# Side-chain replacements in a minibinder for an Acropora unc-13-like protein

The target is unc-13-like protein C from the coral Acropora, and the sequence used here may represent a single domain.

Target sequence: MASSKNAKLETEIDALKVRFLEEQEKVIALENYSRRENLRFMNVPEQEGENCANFIYDIIENELNIDVENLQFHAIHRVGKRRSSDETSKAYPRPIIARFLCREDRDSVLKAKGRLRNSSQHKNVYITQDYAKAIQMVRKVLIKAMFLARKKGMKAKVVDRNLVVNNNVYNVGNIPDNLKESSTLNSNSS

The starting design is a 65-residue minibinder with three helices.

Starting sequence: MPKNFDEFLDEIEKVDKESFEKALELLLDYIEYMKEKYKENGLEFDDEDIDYLKEMFYIIPEEVL

Here is the predicted structure of the unmutated complex.
């Protein structure tokens, strides 16, 4: 009798967990969709009195070779709180978020981001999508698994929230166990 | 110089807590190491692969998370 009630409760708990994960996924998807008009500009040294908008326009026009005459933004600003003076010497530069008025302009800039590698002044600047926090954390896990797979001689890449290995598609919840642990790197497979 | 990706991640995390400039130097050195490693195997470590390393290099600040 108590054992039968426990089994029913565990079934109900499992169903609630599934519903919770489904609602979490909807929240993450909405957050990520709201960020689709943004780009992050990473590794941009911070300077006293800087004008982030001028920097963003300069990069897009002069490094990405995109006409900026009609390019408009809702907002351009540093994100994150400035660290203390001791931590400032160790601090990663705060990213600049640029919220584009037009998604097509945002997409054009994102597509052209590779041209920065030819820059004499800004080759370390990195332009990326403004992923929702949960998605960015997932991507780090997937990229680690991708490099483990490549070490083992497999073809692998990360697309959004998916890891593609030898034409098989995985997400963070079903990555093969042999792609999750550093101990597998001792196999001398490569 | 890290010999594999896990060592690279460990060194980046350790160095990044001490100095961003040192962490950036390690990243750039590792990129060149990977280019040479891939070339030895007849492969190219292209711009997309470099972007993966840069994405791992960037530590997500708590206030952005």
């Amino acid at each position: 009798m108590a054992s039968s009630k426990n089994a029913k409760l565990e079934t109900e708990i499992d169903a609630l967990k599934v519903r919770f994960l489904e609602e979490q996924e909807k929240v993450i998807a909405l957050e990520n969709y709201s960020r689709r008009e943004n780009l992050r500009f990473m590794n941009v040294p911070e300077q006293e009195g800087e004008n982030c908008a001028n920097f963003i326009y300069d990069i897009i026009e002069n490094e990405l070779n995109i006409d900026v005459e009609n390019l408009q933004f809702h907002a351009i600003h540093r994100v994150g709180k400035r660290r203390s003076s001791d931590e400032t010497s160790k601090a990663y530069p705060r990213p600049i978020i640029a919220r584009f008025l037009c998604r097509e302009d945002r997409d054009s800039v994102l597509k052209a981001k590779g041209r920065l590698r030819n820059s004499s002044q800004h080759k370390n600047v990195y332009i990326t999508q403004d992923y929702a926090k949960a998605i960015q954390m997932v991507r780090k896990v997937l990229i680690k698994a991708m490099f483990l797979a490549r070490k083992k001689g497999m073809k692998a890449k990360v697309v959004d929230r998916n890891l593609v290995v030898n034409n098989n598609v995985y997400n963070v919840g079903n990555i093969p166990d042999n792609l999750k642990e550093s101990s597998t790197l001792n196999s001398n497979s490569s | 110089m890290p010999k594999n990706f896990d060592e690279f991640l460990d060194e980046i995390e350790k160095v990044d807590k001490e100095s961003f400039e040192k962490a950036l130097e390690l990243l750039l050195d590792y990129i060149e190491y990977m280019k040479e490693k891939y070339k030895e195997n007849g492969l190219e470590f292209d711009d997309e692969d470099i972007d993966y390393l840069k994405e791992m290099f960037y530590i997500i600040p708590e206030e952005v998370l």

The site includes a helical stretch of the target where I143, M146 and F147 lie among the basic residues R139, K140, K144 and R150. It extends to strand residues M42, Y126 and V158 and to loop residues N43, Y92 and P93. Binder helix 3 supplies most of the starting contacts.

All structures here are computed, and every reported effect rests on a model's assessment of the interface, with nothing measured. Each trial is compared with the parent sequence, meaning the best design up to that point.

## Helices 1 and 3 of the binder

Trial 1 makes the replacement E18P in helix 1, where the glutamate has no persistent contact with the target. The variant ranks far lower and cannot be placed on the target with confidence. Proline lacks a backbone amide hydrogen and restricts backbone geometry, so it may disturb the fold that presents nearby binder F20 to the target.

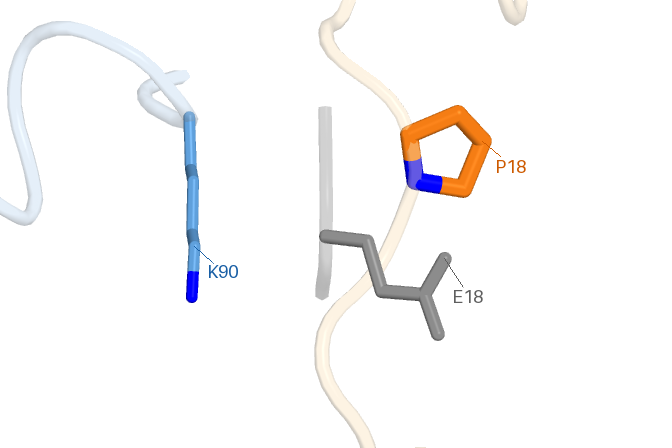
E18P is overlaid on the parent's pose near target K90, with the old side chain in gray, the new one in orange and target residues in blue. Dashes in these pictures mark polar contacts in a single prediction; only those that persist from model to model count as bonds in the text.

Trial 2 combines D49Q/F57L/Y58A in helix 3. In the parent, D49 forms a salt bridge with target R150 and F57 rests against target Y92, while Y58 contacts target M42 and hydrogen-bonds through its backbone to target K140. The combination is predicted to impair binding severely, and no reliable pose emerges. Losing a charge and two aromatic rings plausibly removes too much of the interface, although the individual costs cannot be separated.

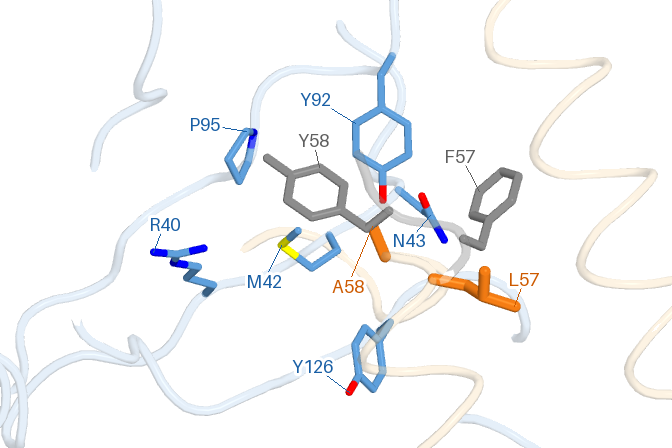
Y58A and F57L are overlaid on the parent's pose beside target R40, M42, N43, Y92, P95 and Y126.

Trial 3 tests P61A, at a helix 3 position with no steady target contact. This replacement is predicted to improve binding and enters the parent sequence. A61 makes no steady contact either, but the pose shifts. Binder M56 gains target K144, and binder I59 settles against target Q136 and K140. Binder E55 and I60 lose their contacts with Q136, and the Y58 backbone bond to K140 disappears. Alanine probably allows a more regular helix, changing how its neighbors meet the target.

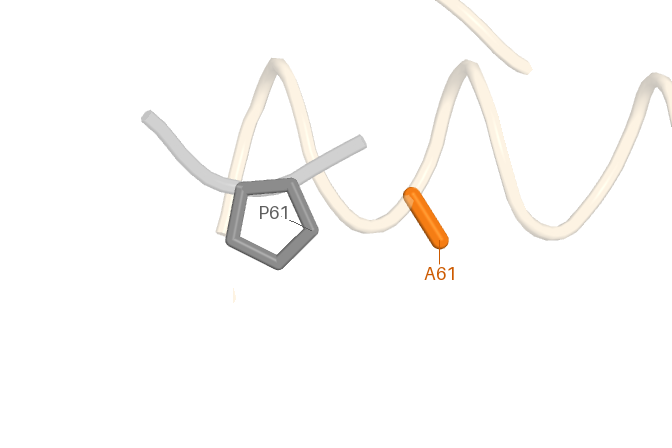
P61A is shown with the old binder overlaid on the new pose, and no target residue is near enough to be drawn.

## The flanks of the site

In trial 4, Y38F removes the hydroxyl from a helix 2 tyrosine that only grazes target R150. The ranking is essentially unchanged, and the parent is retained. F38 has no lasting target contact, while a salt bridge appears between binder D6 and target K144. The hydroxyl seems to contribute little.

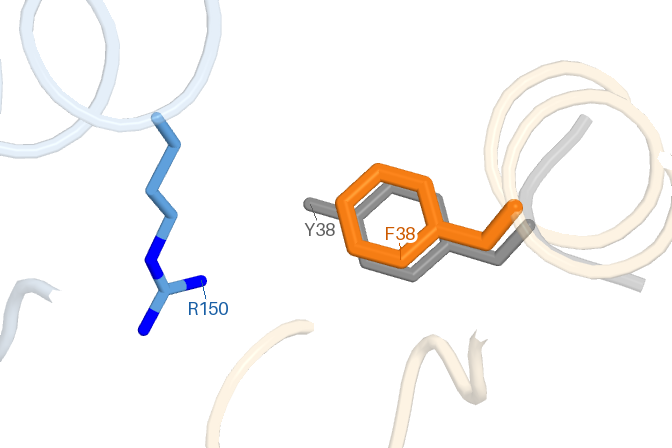
Y38F is shown near target R150.

Trial 5 introduces E62M in helix 3. The glutamate pairs with target R40 and both packs against and hydrogen-bonds to target Y92. Predicted binding stays about level, so the replacement is not kept. Methionine lies against target M42, Y92 and P95, and binder D6 comes close to the like-charged target E181. The new nonpolar packing may roughly offset the lost polar bonds.

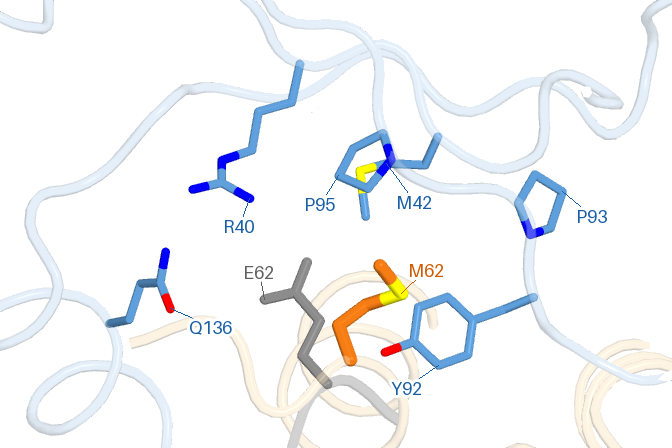
E62M is shown among target R40, M42, Y92, P93, P95 and Q136.

Trial 6 combines F20R/F45Y/Y52W. F20 in helix 2 lies on target N43, Y92 and P93, and loop residue F45 just brushes target F147. Y52 in helix 3 sits among target I143, M146, F147 and V158 and hydrogen-bonds to the V158 backbone. The variant ranks far below the parent, with no dependable pose. Arginine brings a charge to a largely nonpolar contact, and tryptophan is bulkier than tyrosine and lacks its hydroxyl. Either could be costly, but none of the three replacements is tested alone.

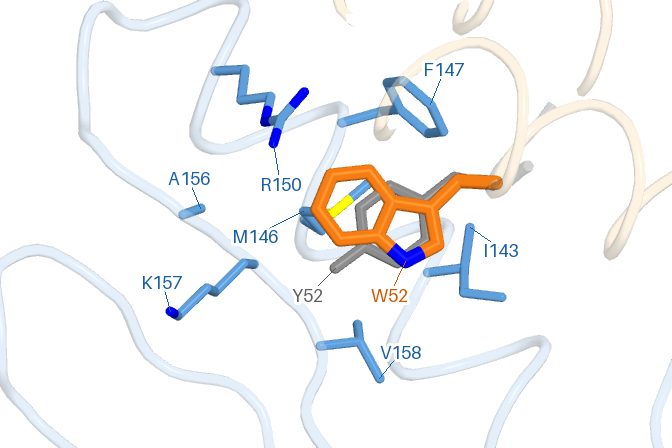
Y52W is shown with target I143, M146, F147, R150, A156, K157 and V158.

Trial 7, E63Q, neutralizes a helix 3 residue that forms a salt bridge with target K140. It has no clear effect on predicted binding and is set aside. Glutamine hydrogen-bonds to K140 and touches target M137, while binder M56 loses target K144. A neutral hydrogen-bond acceptor appears sufficient here.

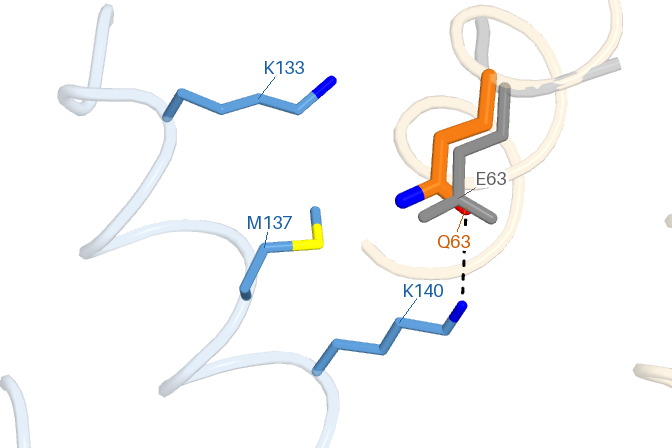
E63Q is shown beside target K133, M137 and K140.

Trial 8 places L24Q in helix 2, where leucine makes marginal contact with target N43. The variant ranks alongside the parent, which stays in place. Q24 gains a hydrogen bond to N43, but such a bond at the rim may be worth little more than the bonds to water it replaces.

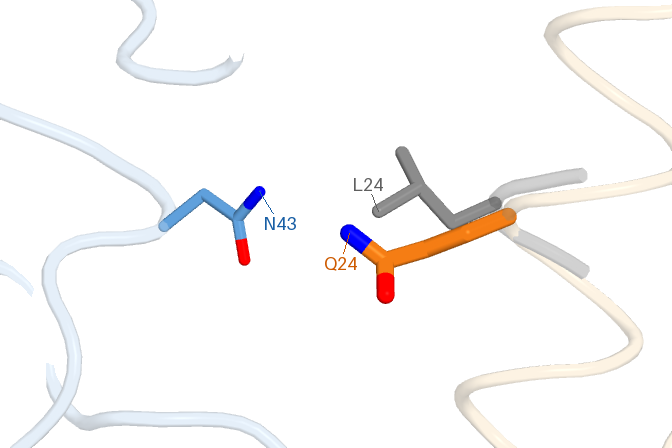
L24Q is shown next to target N43.

Trial 9 makes D47S in helix 3, replacing the salt-bridge partner of target R117. Predicted binding is much the same, and the aspartate is retained. Serine has no steady target contact, while binder F45 packs against target F147. The R117 pairing therefore looks dispensable, perhaps because it is exposed to solvent.

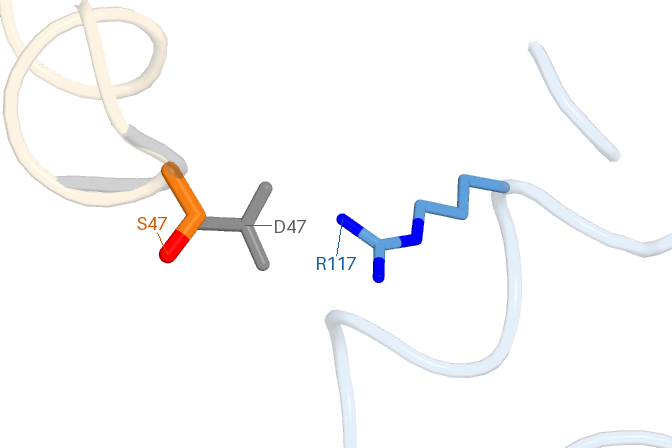
D47S is shown near target R117.

## Around target F147 and Y92

Trial 10 combines F5P/E48D/E62D. F5 in helix 1 contacts target K144 and F147, E48 in helix 3 has no regular partner, and E62 engages target R40 and Y92. The variant ranks higher and becomes the parent sequence. P5 keeps only F147, D48 remains free of contacts, and D62 preserves the glutamate's interactions. Binder N4 now reaches target K151 and binder D6 packs against target K144 and L148, while binder L9 leaves K144. Proline is often tolerated at the start of a helix and may reseat this end of the binder, but the gain cannot be assigned to one replacement.

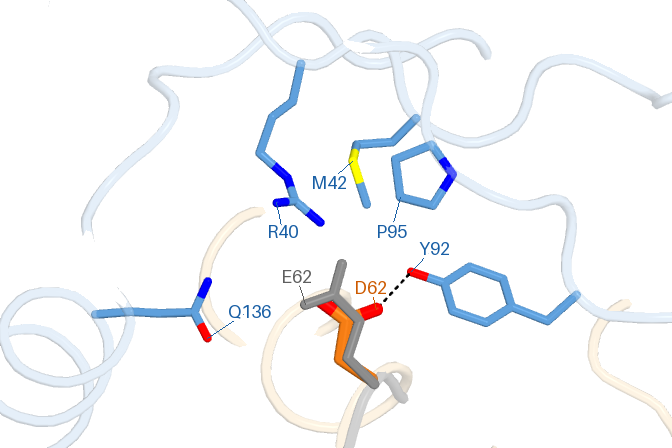
E62D is shown with target R40, M42, Y92, P95 and Q136.

Trial 11 tests P5L/D47Q/Y58F. P5 touches target F147, D47 pairs with target R117, and Y58 now lies among target M42, N43, Y92 and Y126. The ranking holds roughly steady, and none of the three is carried forward. L5 contacts K144 and F147, Q47 rests on R117 without a salt bridge, and F58 keeps all four partners. Helix 1 regains the contact between L9 and target K144, but the N4 and D6 packing from trial 10 is lost. Unless opposing effects cancel, the ring at position 58 seems to matter more than its hydroxyl.

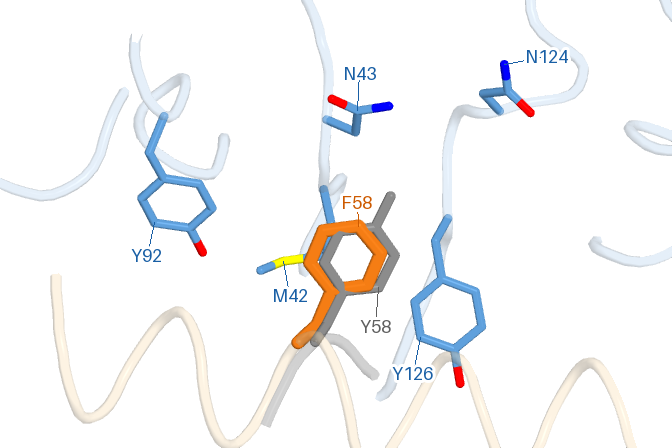
Y58F is shown among target M42, N43, Y92, N124 and Y126.

Trial 12 makes the single replacement L53I, at a helix 3 position that packs against target F147. It is predicted to impair binding and is dropped. Isoleucine still touches F147, as binder M34 now does, and binder D6 and L9 gain interactions with target K144. However, binder N4 and D6 lose target K151, and D6 also loses target L148. Isoleucine branches closer to the backbone and suits helices less well, which may alter packing around F147 enough to displace helix 1.

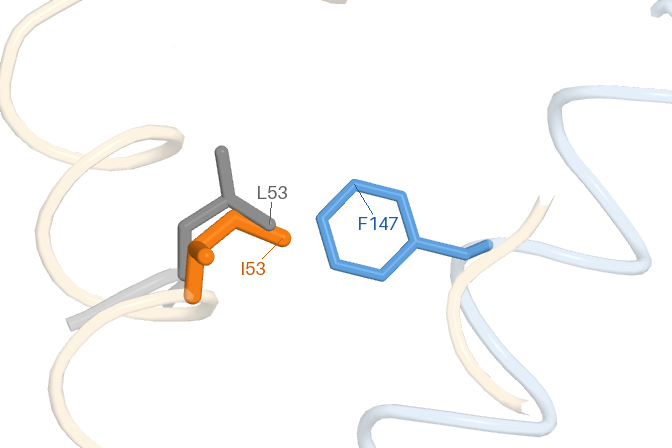
L53I is shown against target F147.

## Helix 2 and the middle of helix 3

Trial 13 introduces K35Y in helix 2, where lysine makes no sustained contact with the target. The variant ranks far lower. Tyrosine finds no steady partner either, yet three contacts vanish elsewhere: binder D6 with target K144, binder F20 with target P93, and the hydrogen bond from binder D51 to target Y126. An indirect effect on the fold or pose is possible, but the contacts do not explain so large a drop.

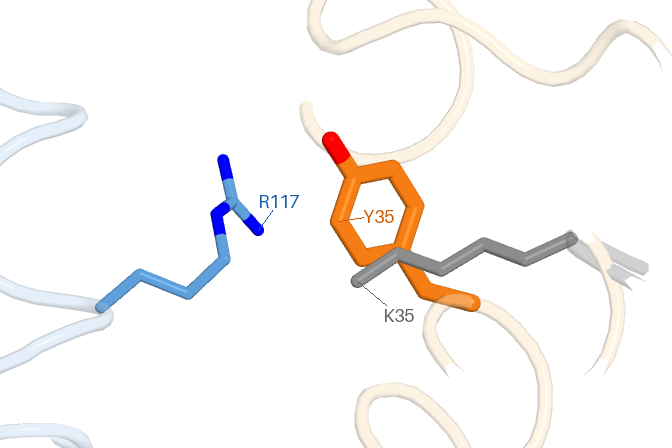
K35Y is shown near target R117.

Trial 14, E55S, shortens a helix 3 residue that forms a salt bridge with target R139 and lies against target I143. The model predicts that this greatly impairs binding. Serine hydrogen-bonds to target Y126 instead, and binder L28 gains target N124, while binder L53 loses target F147. Glutamate probably suits this central position because it supplies both a countercharge and enough length to cover I143.

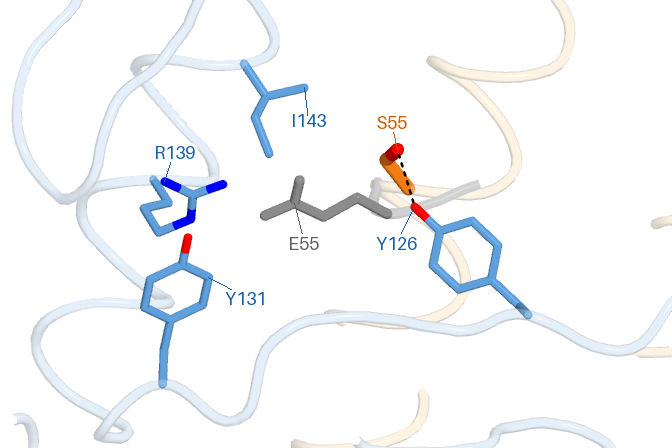
E55S is shown with target Y126, Y131, R139 and I143.

## The binder's C-terminus

Trial 15 tests L65H at the binder's terminal residue, which packs against target Y92. The replacement is predicted to improve binding and is adopted into the parent sequence. Histidine keeps the Y92 contact and adds a backbone hydrogen bond to target R83. Binder E13 loses a salt bridge with target K140, and binder M56 loses target K144. The flat ring may sit against Y92 in a way that positions the backbone for the new bond.

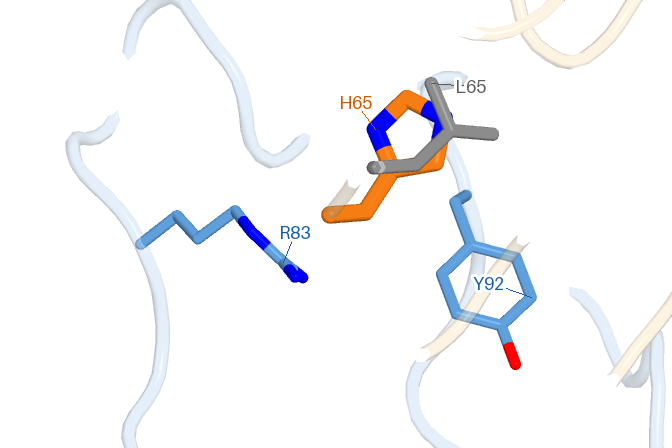
L65H is shown beside target R83 and Y92.

Trial 16 makes H65V, replacing the histidine that engages target R83 and Y92. The variant ranks lower, and the parent is retained. Valine makes only glancing contact with Y92 and lacks the R83 bond. Binder Y58 also loses target N43, although the salt bridge from binder E13 to target K140 returns. The short, branched side chain is probably less able to hold the terminus against this loop.

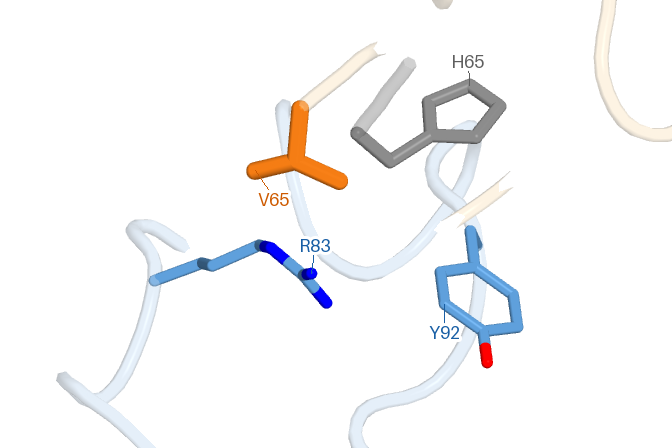
H65V is shown beside target R83 and Y92.

## The resulting interface

The best design is the variant from trial 15, which carries F5P/E48D/P61A/E62D/L65H. It ranks far higher than the starting design, and its interface is predicted with confidence.

Final sequence: MPKNPDEFLDEIEKVDKESFEKALELLLDYIEYMKEKYKENGLEFDDDDIDYLKEMFYIIADEVH

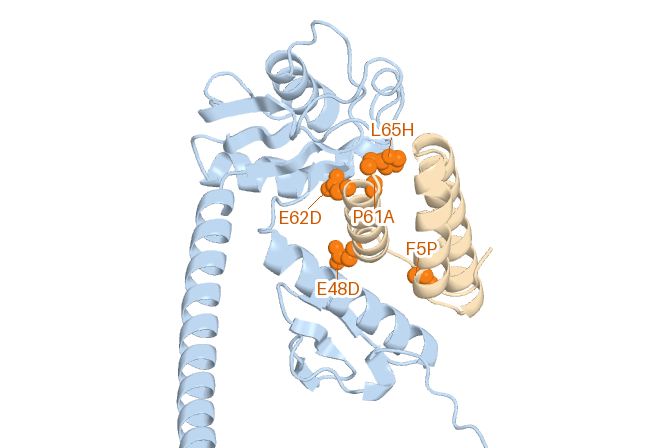
The whole final complex is shown with the target in pale blue, the binder in pale orange and the side chains that differ from the start as orange spheres.

The predictions favor a binder whose helix 3 covers the target's nonpolar patches and meets the surrounding basic residues with acidic side chains. Binder Y52, L53 and M56 cover the patch around target I143 and F147, with leucine preferred to isoleucine at position 53. Binder F20 and Y58 present aromatic rings to the region around target N43 and Y92, although their importance is inferred only from contacts and combined replacements. Among the charged positions tested singly, binder E55, opposite target R139, matters most. The predictions are more permissive at binder positions 47, 62 and 63, where neutral side chains rank about as well as acids.

At the end of the chain, the predictions favor helix-compatible alanine over proline at position 61, and histidine over leucine or valine at position 65, beside target Y92 and R83. They disfavor serine at position 55 and the combined replacements that strip or reshape the aromatic contacts. They also disfavor proline at position 18 and tyrosine at position 35, even though the original residues there have no steady contact with the target.